Biochemist: The target is a bacterial ribosomal-protein-serine N-acetyltransferase.

Its sequence is: MNTDFRNYKIIEFDTKQCGPLYDLIDSNRERLETYFAGTVKNTKTLEDTISYCKQIDMRVKNKSYYIYTITNKENNSLIGLIDVKNIDWNVPKAEIGYFIDFNHQGKGIITNAVAILIEYLLKEYNFKKLLCRINSENIGSIKVALNNGFKLEGTIRNDYRTTSNEIVDLNYYGRIF

The starting minibinder is: MNVNVFDEMIADLEDMLSKTTSPARRAEIIRIIARFRAQKANVIATGNDDADVADLLKALFEGKTFR

Predicted complex (target, then binder):
Amino acid sequence: MNTDFRNYKIIEFDTKQCGPLYDLIDSNRERLETYFAGTVKNTKTLEDTISYCKQIDMRVKNKSYYIYTITNKENNSLIGLIDVKNIDWNVPKAEIGYFIDFNHQGKGIITNAVAILIEYLLKEYNFKKLLCRINSENIGSIKVALNNGFKLEGTIRNDYRTTSNEIVDLNYYGRIF
Amino acid sequence: MNVNVFDEMIADLEDMLSKTTSPARRAEIIRIIARFRAQKANVIATGNDDADVADLLKALFEGKTFR
């Protein structure tokens, strides 16, 4: 995948982007600690992130995980990510996750990127359902899901352990195709 | 086969180094390359390459989610 929109492009993750990935995470670490415990835990240093990128590469090759980067076309800086996980190929259905750099929030960038990626995922993989699991306090991510036609399907109690070691509920937003 | 994981990570780091101008980041990358080379050499010398790499990958695979 390599699709342009506005001053950005969406491309498939490549392990050569591992340095930019670390920079994106490290510059957004405080925000990520609230909602992205696994990402923060596995990327504490550049060295950790190199190992994490290799794991990602292996999961992509095993068709159990996909990840796409949002980059600025002018400087190739990595500003956001969209991943596809918890895939059930029998339906088929998957969960998507996303985040965007704090300086690029509130500009419709991630909402547009998710919309473009959904069209690609339907064409390439014929998914019949996509879902997002979102903390009720993560208003920005909820708006992205709602603006992409996802609907609240329910709340799963004690579904996530945060980086502060709290156990919280997650809201499930689904879209059917 | 398993020592190939270290070669691949080192190759990606060498590519990153060729594109990095910050002296602090370059020094960090050089230290990481040295550590992976030492880890590879230790795995070869002890014959534990499958166990060491598998344990690393197993630990890294659990609980991974983006949001």
């Amino acid at each position: 995948m390599n699709t342009d929109f506005r001053n950005y492009k969406i491309i498939e993750f490549d392990t050569k982007q591992c340095g930019p990935l670390y920079d994106l995470i490290d510059s957004n670490r405080e925000r990520l600690e609230t909602y992205f415990a696994g990402t923060v835990k596995n990327t504490k240093t550049l060295e950790d992130t190199i190992s994490y990128c290799k794991q990602i590469d292996m999961r992509v090759k095993n068709k159990s995980y996909y990840i796409y980067t949002i980059t600025n076309k002018e400087n190739n800086s990595l500003i956001g990510l969209i991943d596809v996980k918890n895939i059930d190929w029998n339906v088929p259905k998957a969960e998507i996750g996303y985040f965007i750099d704090f300086n690029h929030q509130g500009k419709g960038i991630i909402t547009n990127a998710v919309a473009i990626l959904i069209e690609y995922l339907l064409k390439e993989y014929n998914f019949k359902k996509l879902l997002c699991r979102i903390n009720s306090e993560n208003i920005g991510s909820i708006k992205v899901a709602l603006n992409n036609g996802f609907k609240l399907e329910g709340t799963i109690r004690n579904d996530y352990r945060t980086t502060s070691n709290e156990i919280v509920d997650l809201n499930y937003y689904g879209r059917i195709f | 086969m398993n020592v190939n994981v270290f070669d691949e990570m080192i190759a990606d780091l060498e590519d990153m180094l060729s594109k990095t101008t910050s002296p602090a980041r370059r020094a960090e990358i050089i230290r990481i390359i040295a550590r992976f080379r030492a880890q590879k050499a230790n795995v070869i010398a002890t014959g534990n390459d499958d166990a060491d790499v598998a344990d690393l990958l197993k630990a890294l695979f659990e609980g991974k989610t983006f949001r």

Structural biologist: All structures and binding effects here are computed, with outcomes judged by a model's score for the interface rather than by measurement.

Biochemist: What does I29L/R35E do in the binder's second helix?

Structural biologist: It gives a predicted loss, so the starting design remains the parent sequence. One mutation rearranges a hydrophobic side chain and the other reverses a charge. Neither binder can be placed reliably on the target, so contacts cannot explain the difference.

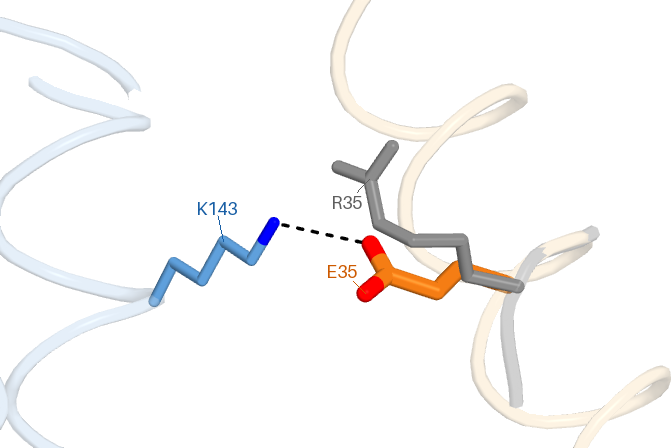
Binder mutation R35E near target K143, with the old side chain gray, the new one orange and target residues blue. In every panel, a dashed line is a polar contact in that particular model; only those that persist from model to model count as bonds in the text.

Biochemist: And D12T/F66K?

Structural biologist: That variant is also inferior by the score and is dropped. It removes a negative charge from helix 1 and swaps an aromatic loop residue for lysine, but the placement stays too uncertain to suggest a cause.

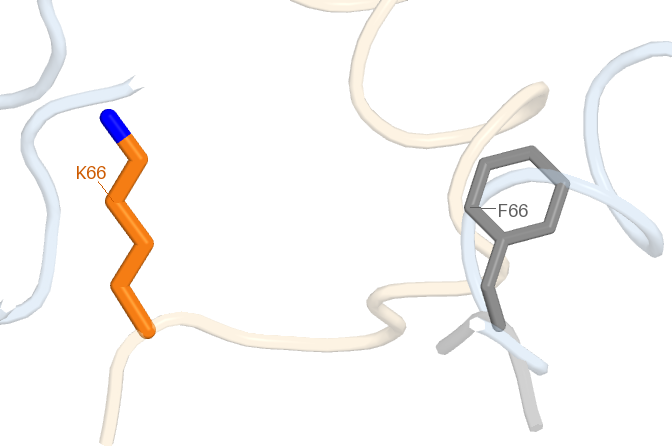
Binder mutation F66K, with no target residue close enough to draw.

Biochemist: How does E8S/R67E fare?

Structural biologist: It is a predicted loss, leaving the parent sequence unchanged. Helix 1 gives up a carboxylate and the terminal side chain turns from positive to negative. Again, there are no dependable contacts to interpret.

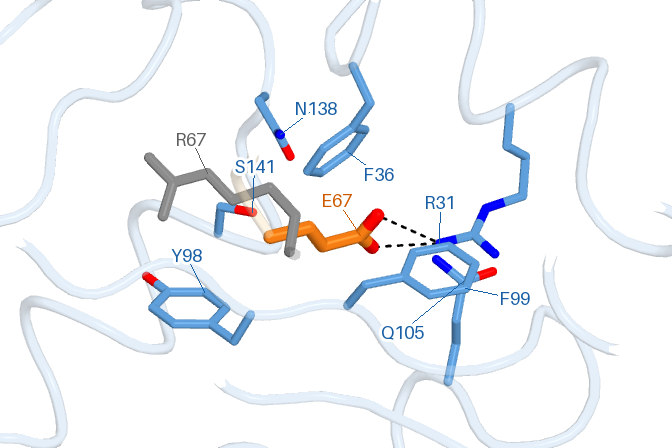
Binder mutation R67E with target residues including R31, F36, Y98 and F99.

Biochemist: What about A54E/L60Q in helix 3?

Structural biologist: This is a predicted gain and becomes the parent sequence. The binder now has a credible placement, in which Q60 hydrogen-bonds to target Q55, something a leucine side chain cannot do. Binder E54 makes no consistent contact. The hydrogen bond may help, but the two mutations arrive together and neither can take the credit alone.

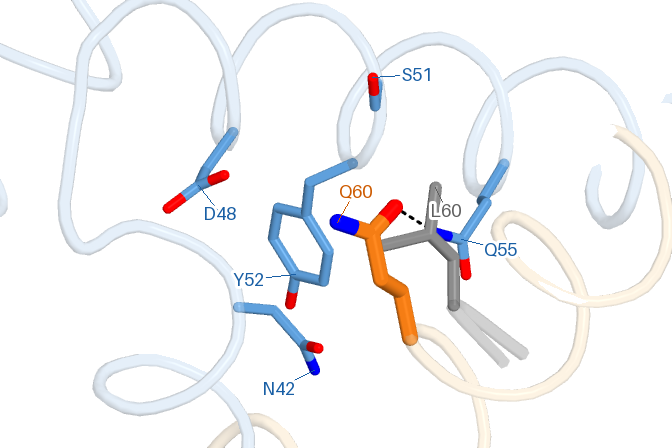
Binder mutation L60Q with target N42, D48, S51, Y52 and Q55.

Biochemist: What happens with I29W/T65V?

Structural biologist: The predicted loss is large, and neither mutation is kept. In the parent sequence, I29 grazes target L46, while loop residue T65 makes a backbone hydrogen bond to target T39 and another hydrogen bond to target D83. The variant has no reliable placement. Tryptophan may be too bulky, and valine lacks threonine's hydroxyl, so either could contribute.

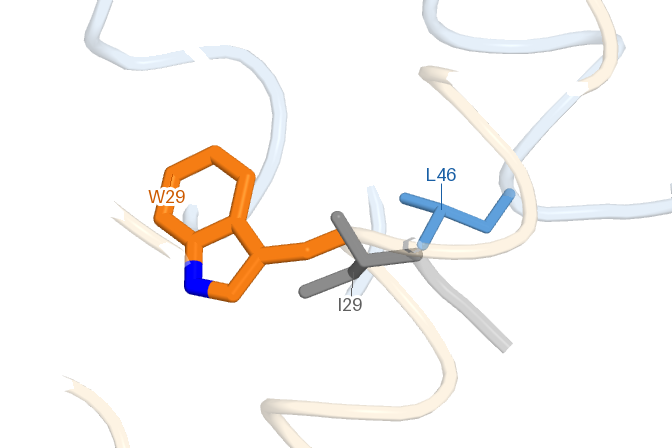
Binder mutation I29W beside target L46.

Biochemist: And F61R, in helix 3?

Structural biologist: It is far inferior by the score and is set aside. Binder F61 rests against target Q55, R59 and Y65, with a backbone hydrogen bond to that glutamine. With arginine, the binding mode becomes uncertain. In this arrangement, replacing an aromatic ring with a positive charge near target R59 may be unfavorable.

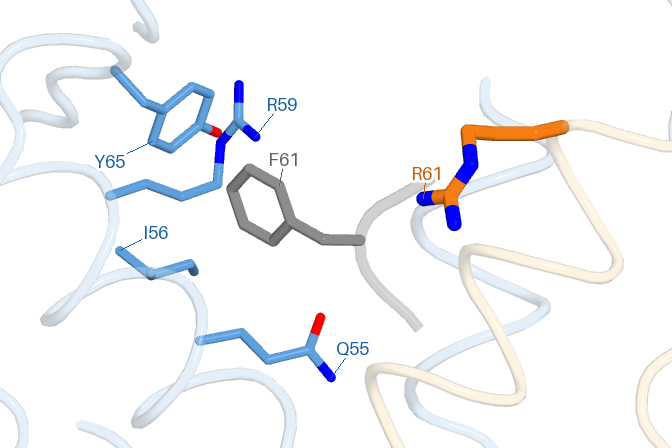
Binder mutation F61R with target Q55, I56, R59 and Y65.

Biochemist: How does V5I/T65N compare?

Structural biologist: It is superior by the score, and both mutations carry forward. In helix 1, I5 lies against target K54 as valine did, perhaps covering more of the lysine's hydrocarbon stem. Binder N65 gives up threonine's hydrogen bonds and only brushes target K85, N86 and R133. These contacts do not clearly explain the gain.

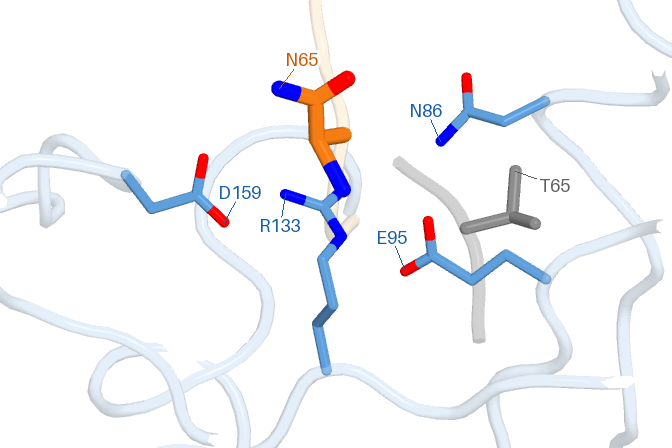
Binder mutation T65N with target N86, E95, R133 and D159.

Biochemist: What does L13A do in helix 1?

Structural biologist: The score is essentially unchanged, and the parent sequence keeps leucine. Binder L13 sits against target I50, which alanine scarcely reaches. The binder shifts, however, bringing its M9 against target S51 and its M16 against target C18 and I50. The methionines may make up for the lost packing.

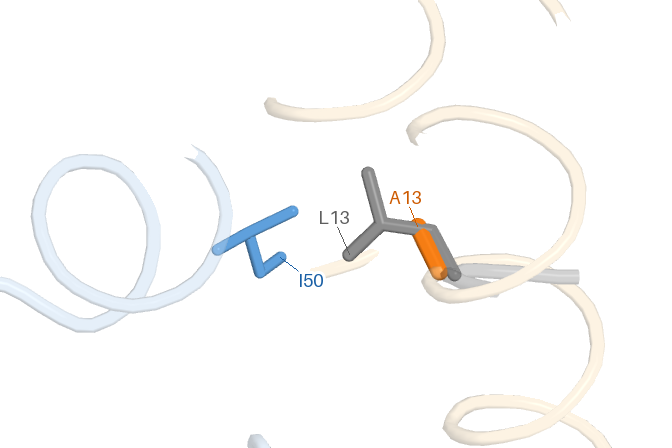
Binder mutation L13A beside target I50.

Biochemist: And V53P, in helix 3?

Structural biologist: That brings a predicted gain and joins the parent sequence. Valine has no lasting contact with the target, whereas proline settles against target M58 as the binder repositions. Its nonpolar ring suits methionine, though the benefit could also come from the restricted backbone or the overall shift.

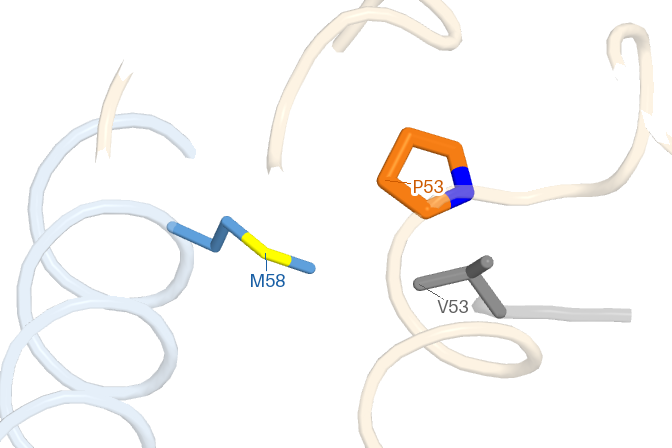
Binder mutation V53P beside target M58.

Biochemist: What about E8P/D15E in helix 1?

Structural biologist: A large predicted loss rules that pair out. Binder E8 lies along target K54 and forms a salt bridge with it, while binder D15 contacts target K16. The variant cannot be positioned with confidence. D15E preserves the charge, whereas E8P removes one and may distort the helix, making it the likelier cause, though it is not isolated.

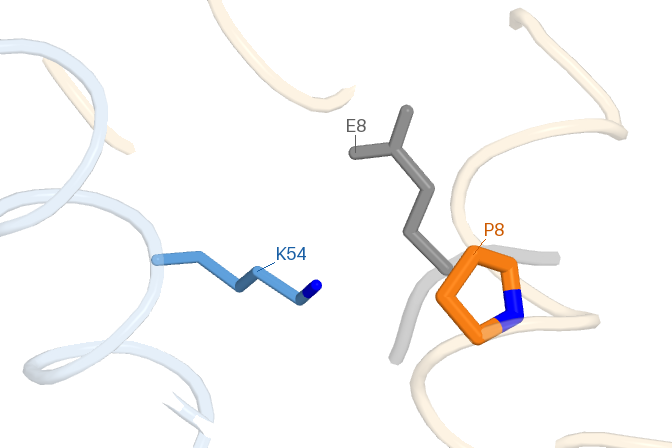
Binder mutation E8P beside target K54.

Biochemist: How does R25P fare in helix 2?

Structural biologist: By the score it is far inferior, so arginine stays. Binder R25 forms a salt bridge with target D23, and with proline no convincing complex emerges. Losing the charge pair, straining the helix, or both could account for that.

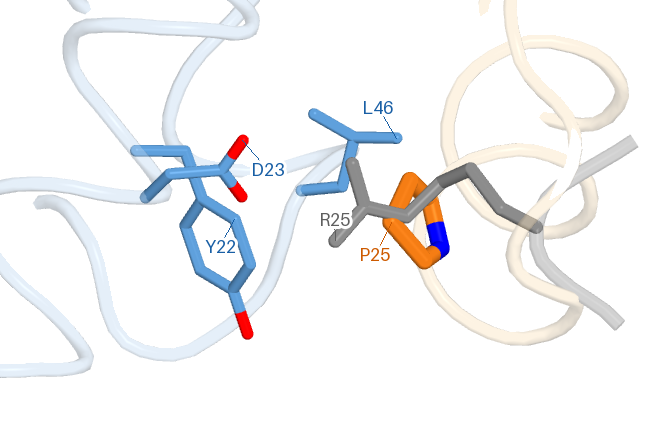
Binder mutation R25P with target Y22, D23 and L46.

Biochemist: And E8Y/I29F?

Structural biologist: This is another large predicted loss and is discarded. Tyrosine cannot reproduce the salt bridge to target K54, and phenylalanine adds bulk where isoleucine only skims target L46. Either might unsettle the interface, but the variant's own contacts are too uncertain to tell.

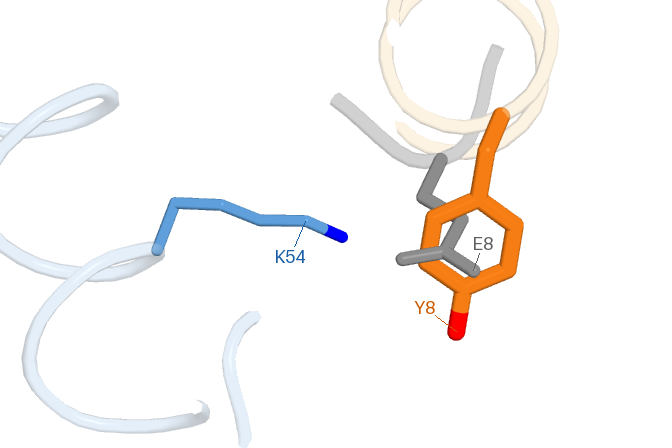
Binder mutation E8Y beside target K54.

Biochemist: What comes of E28R/Q60K?

Structural biologist: It is far inferior to the parent sequence by the score and is not retained. Binder E28, in helix 2, leans on target L46, while binder Q60 lightly touches target E47 and S51. The variant gains positive charge and loses its defined placement, for reasons those contacts leave unclear.

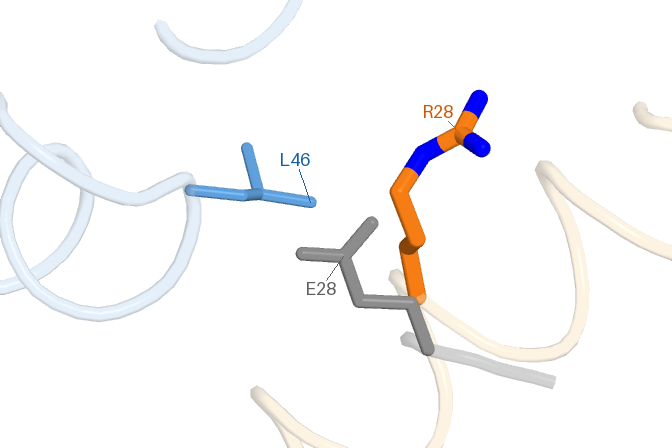
Binder mutation E28R beside target L46.

Biochemist: What does L13R do?

Structural biologist: It causes a large predicted loss, so leucine remains. Its contact with target I50 gives way to an unresolved binding mode. Since alanine is tolerated here, the likely problem is putting a long, charged side chain at a hydrophobic spot, more than losing leucine itself.

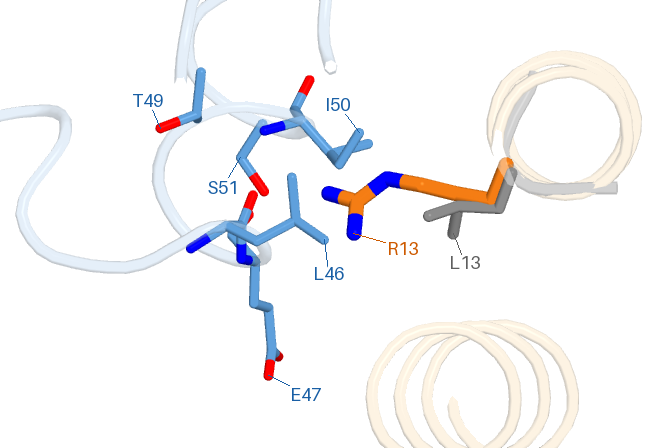
Binder mutation L13R with target L46, E47, T49, I50 and S51.

Biochemist: And Q60L/F61R, in helix 3?

Structural biologist: The pair yields a predicted gain and is adopted. Binder position 60 returns to leucine, keeping a faint contact with target E47. Binder F61, by now against target S51, Y52 and Q55, becomes an arginine that hydrogen-bonds to target S51. Binder E54 also gains a hydrogen bond to target Q55.

F61R alone is a large predicted loss in the earlier parent sequence, where that position contacts target R59. The changed surroundings may suit arginine better, but its effect cannot be separated from that of Q60L.

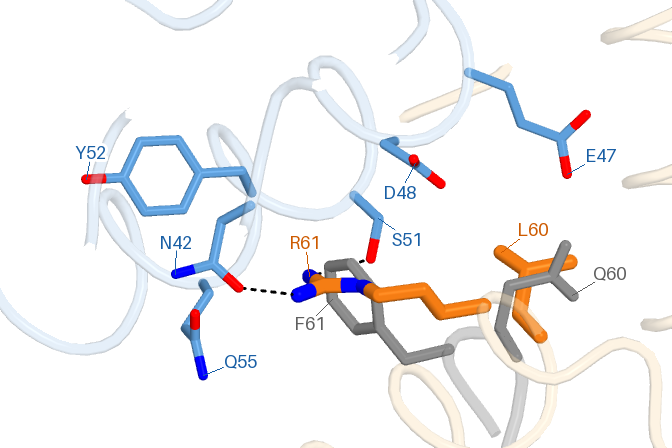
Binder mutations Q60L/F61R with target N42, E47, D48, S51, Y52 and Q55.

Biochemist: Which design is best overall?

Structural biologist: That last variant, which carries V5I/V53P/A54E/F61R/T65N relative to the start. It is far superior to the starting design by the score, and its interface is predicted with confidence.

Its sequence is: MNVNIFDEMIADLEDMLSKTTSPARRAEIIRIIARFRAQKANVIATGNDDADPEDLLKALREGKNFR

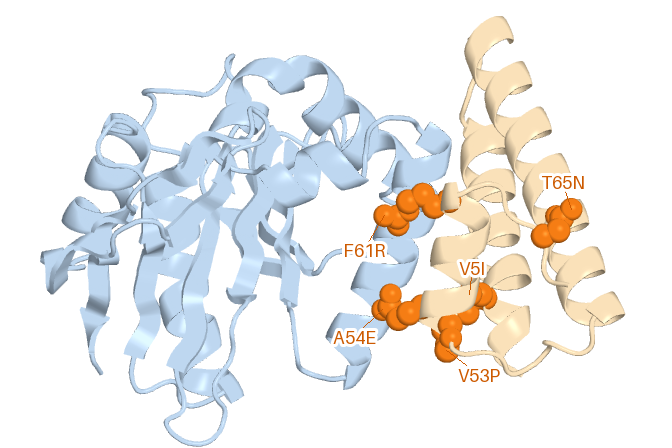
The final complex, with the target pale blue, the binder pale orange and side chains that differ from the start shown as orange spheres.

Biochemist: So what does this target want from a binder?

Structural biologist: The predictions favor nonpolar packing along the target's helical surface from L46 to M58. Binder M9, L13, M16, I32 and F36 gather around target L46 and I50, while binder I5, P53 and L57 cover target K54 and M58. Of these, only proline at 53 shows a predicted gain on its own, and several are never varied.

Around that patch, the predictions favor complementary charges, with binder E8, R25 and R35 pairing with target K54, D23 and E47, respectively. Polar side chains also supply hydrogen bonds, from binder D12, E54 and R61 to target T15, Q55 and S51.

They argue against arginine at binder position 13 and proline at 25. Less firmly, because the evidence comes from paired mutations, they favor keeping binder E8 and E28 and avoiding large aromatics at 29. Arginine at 61 appears to depend on context, and is favored here alongside binder L60, where it can reach target S51.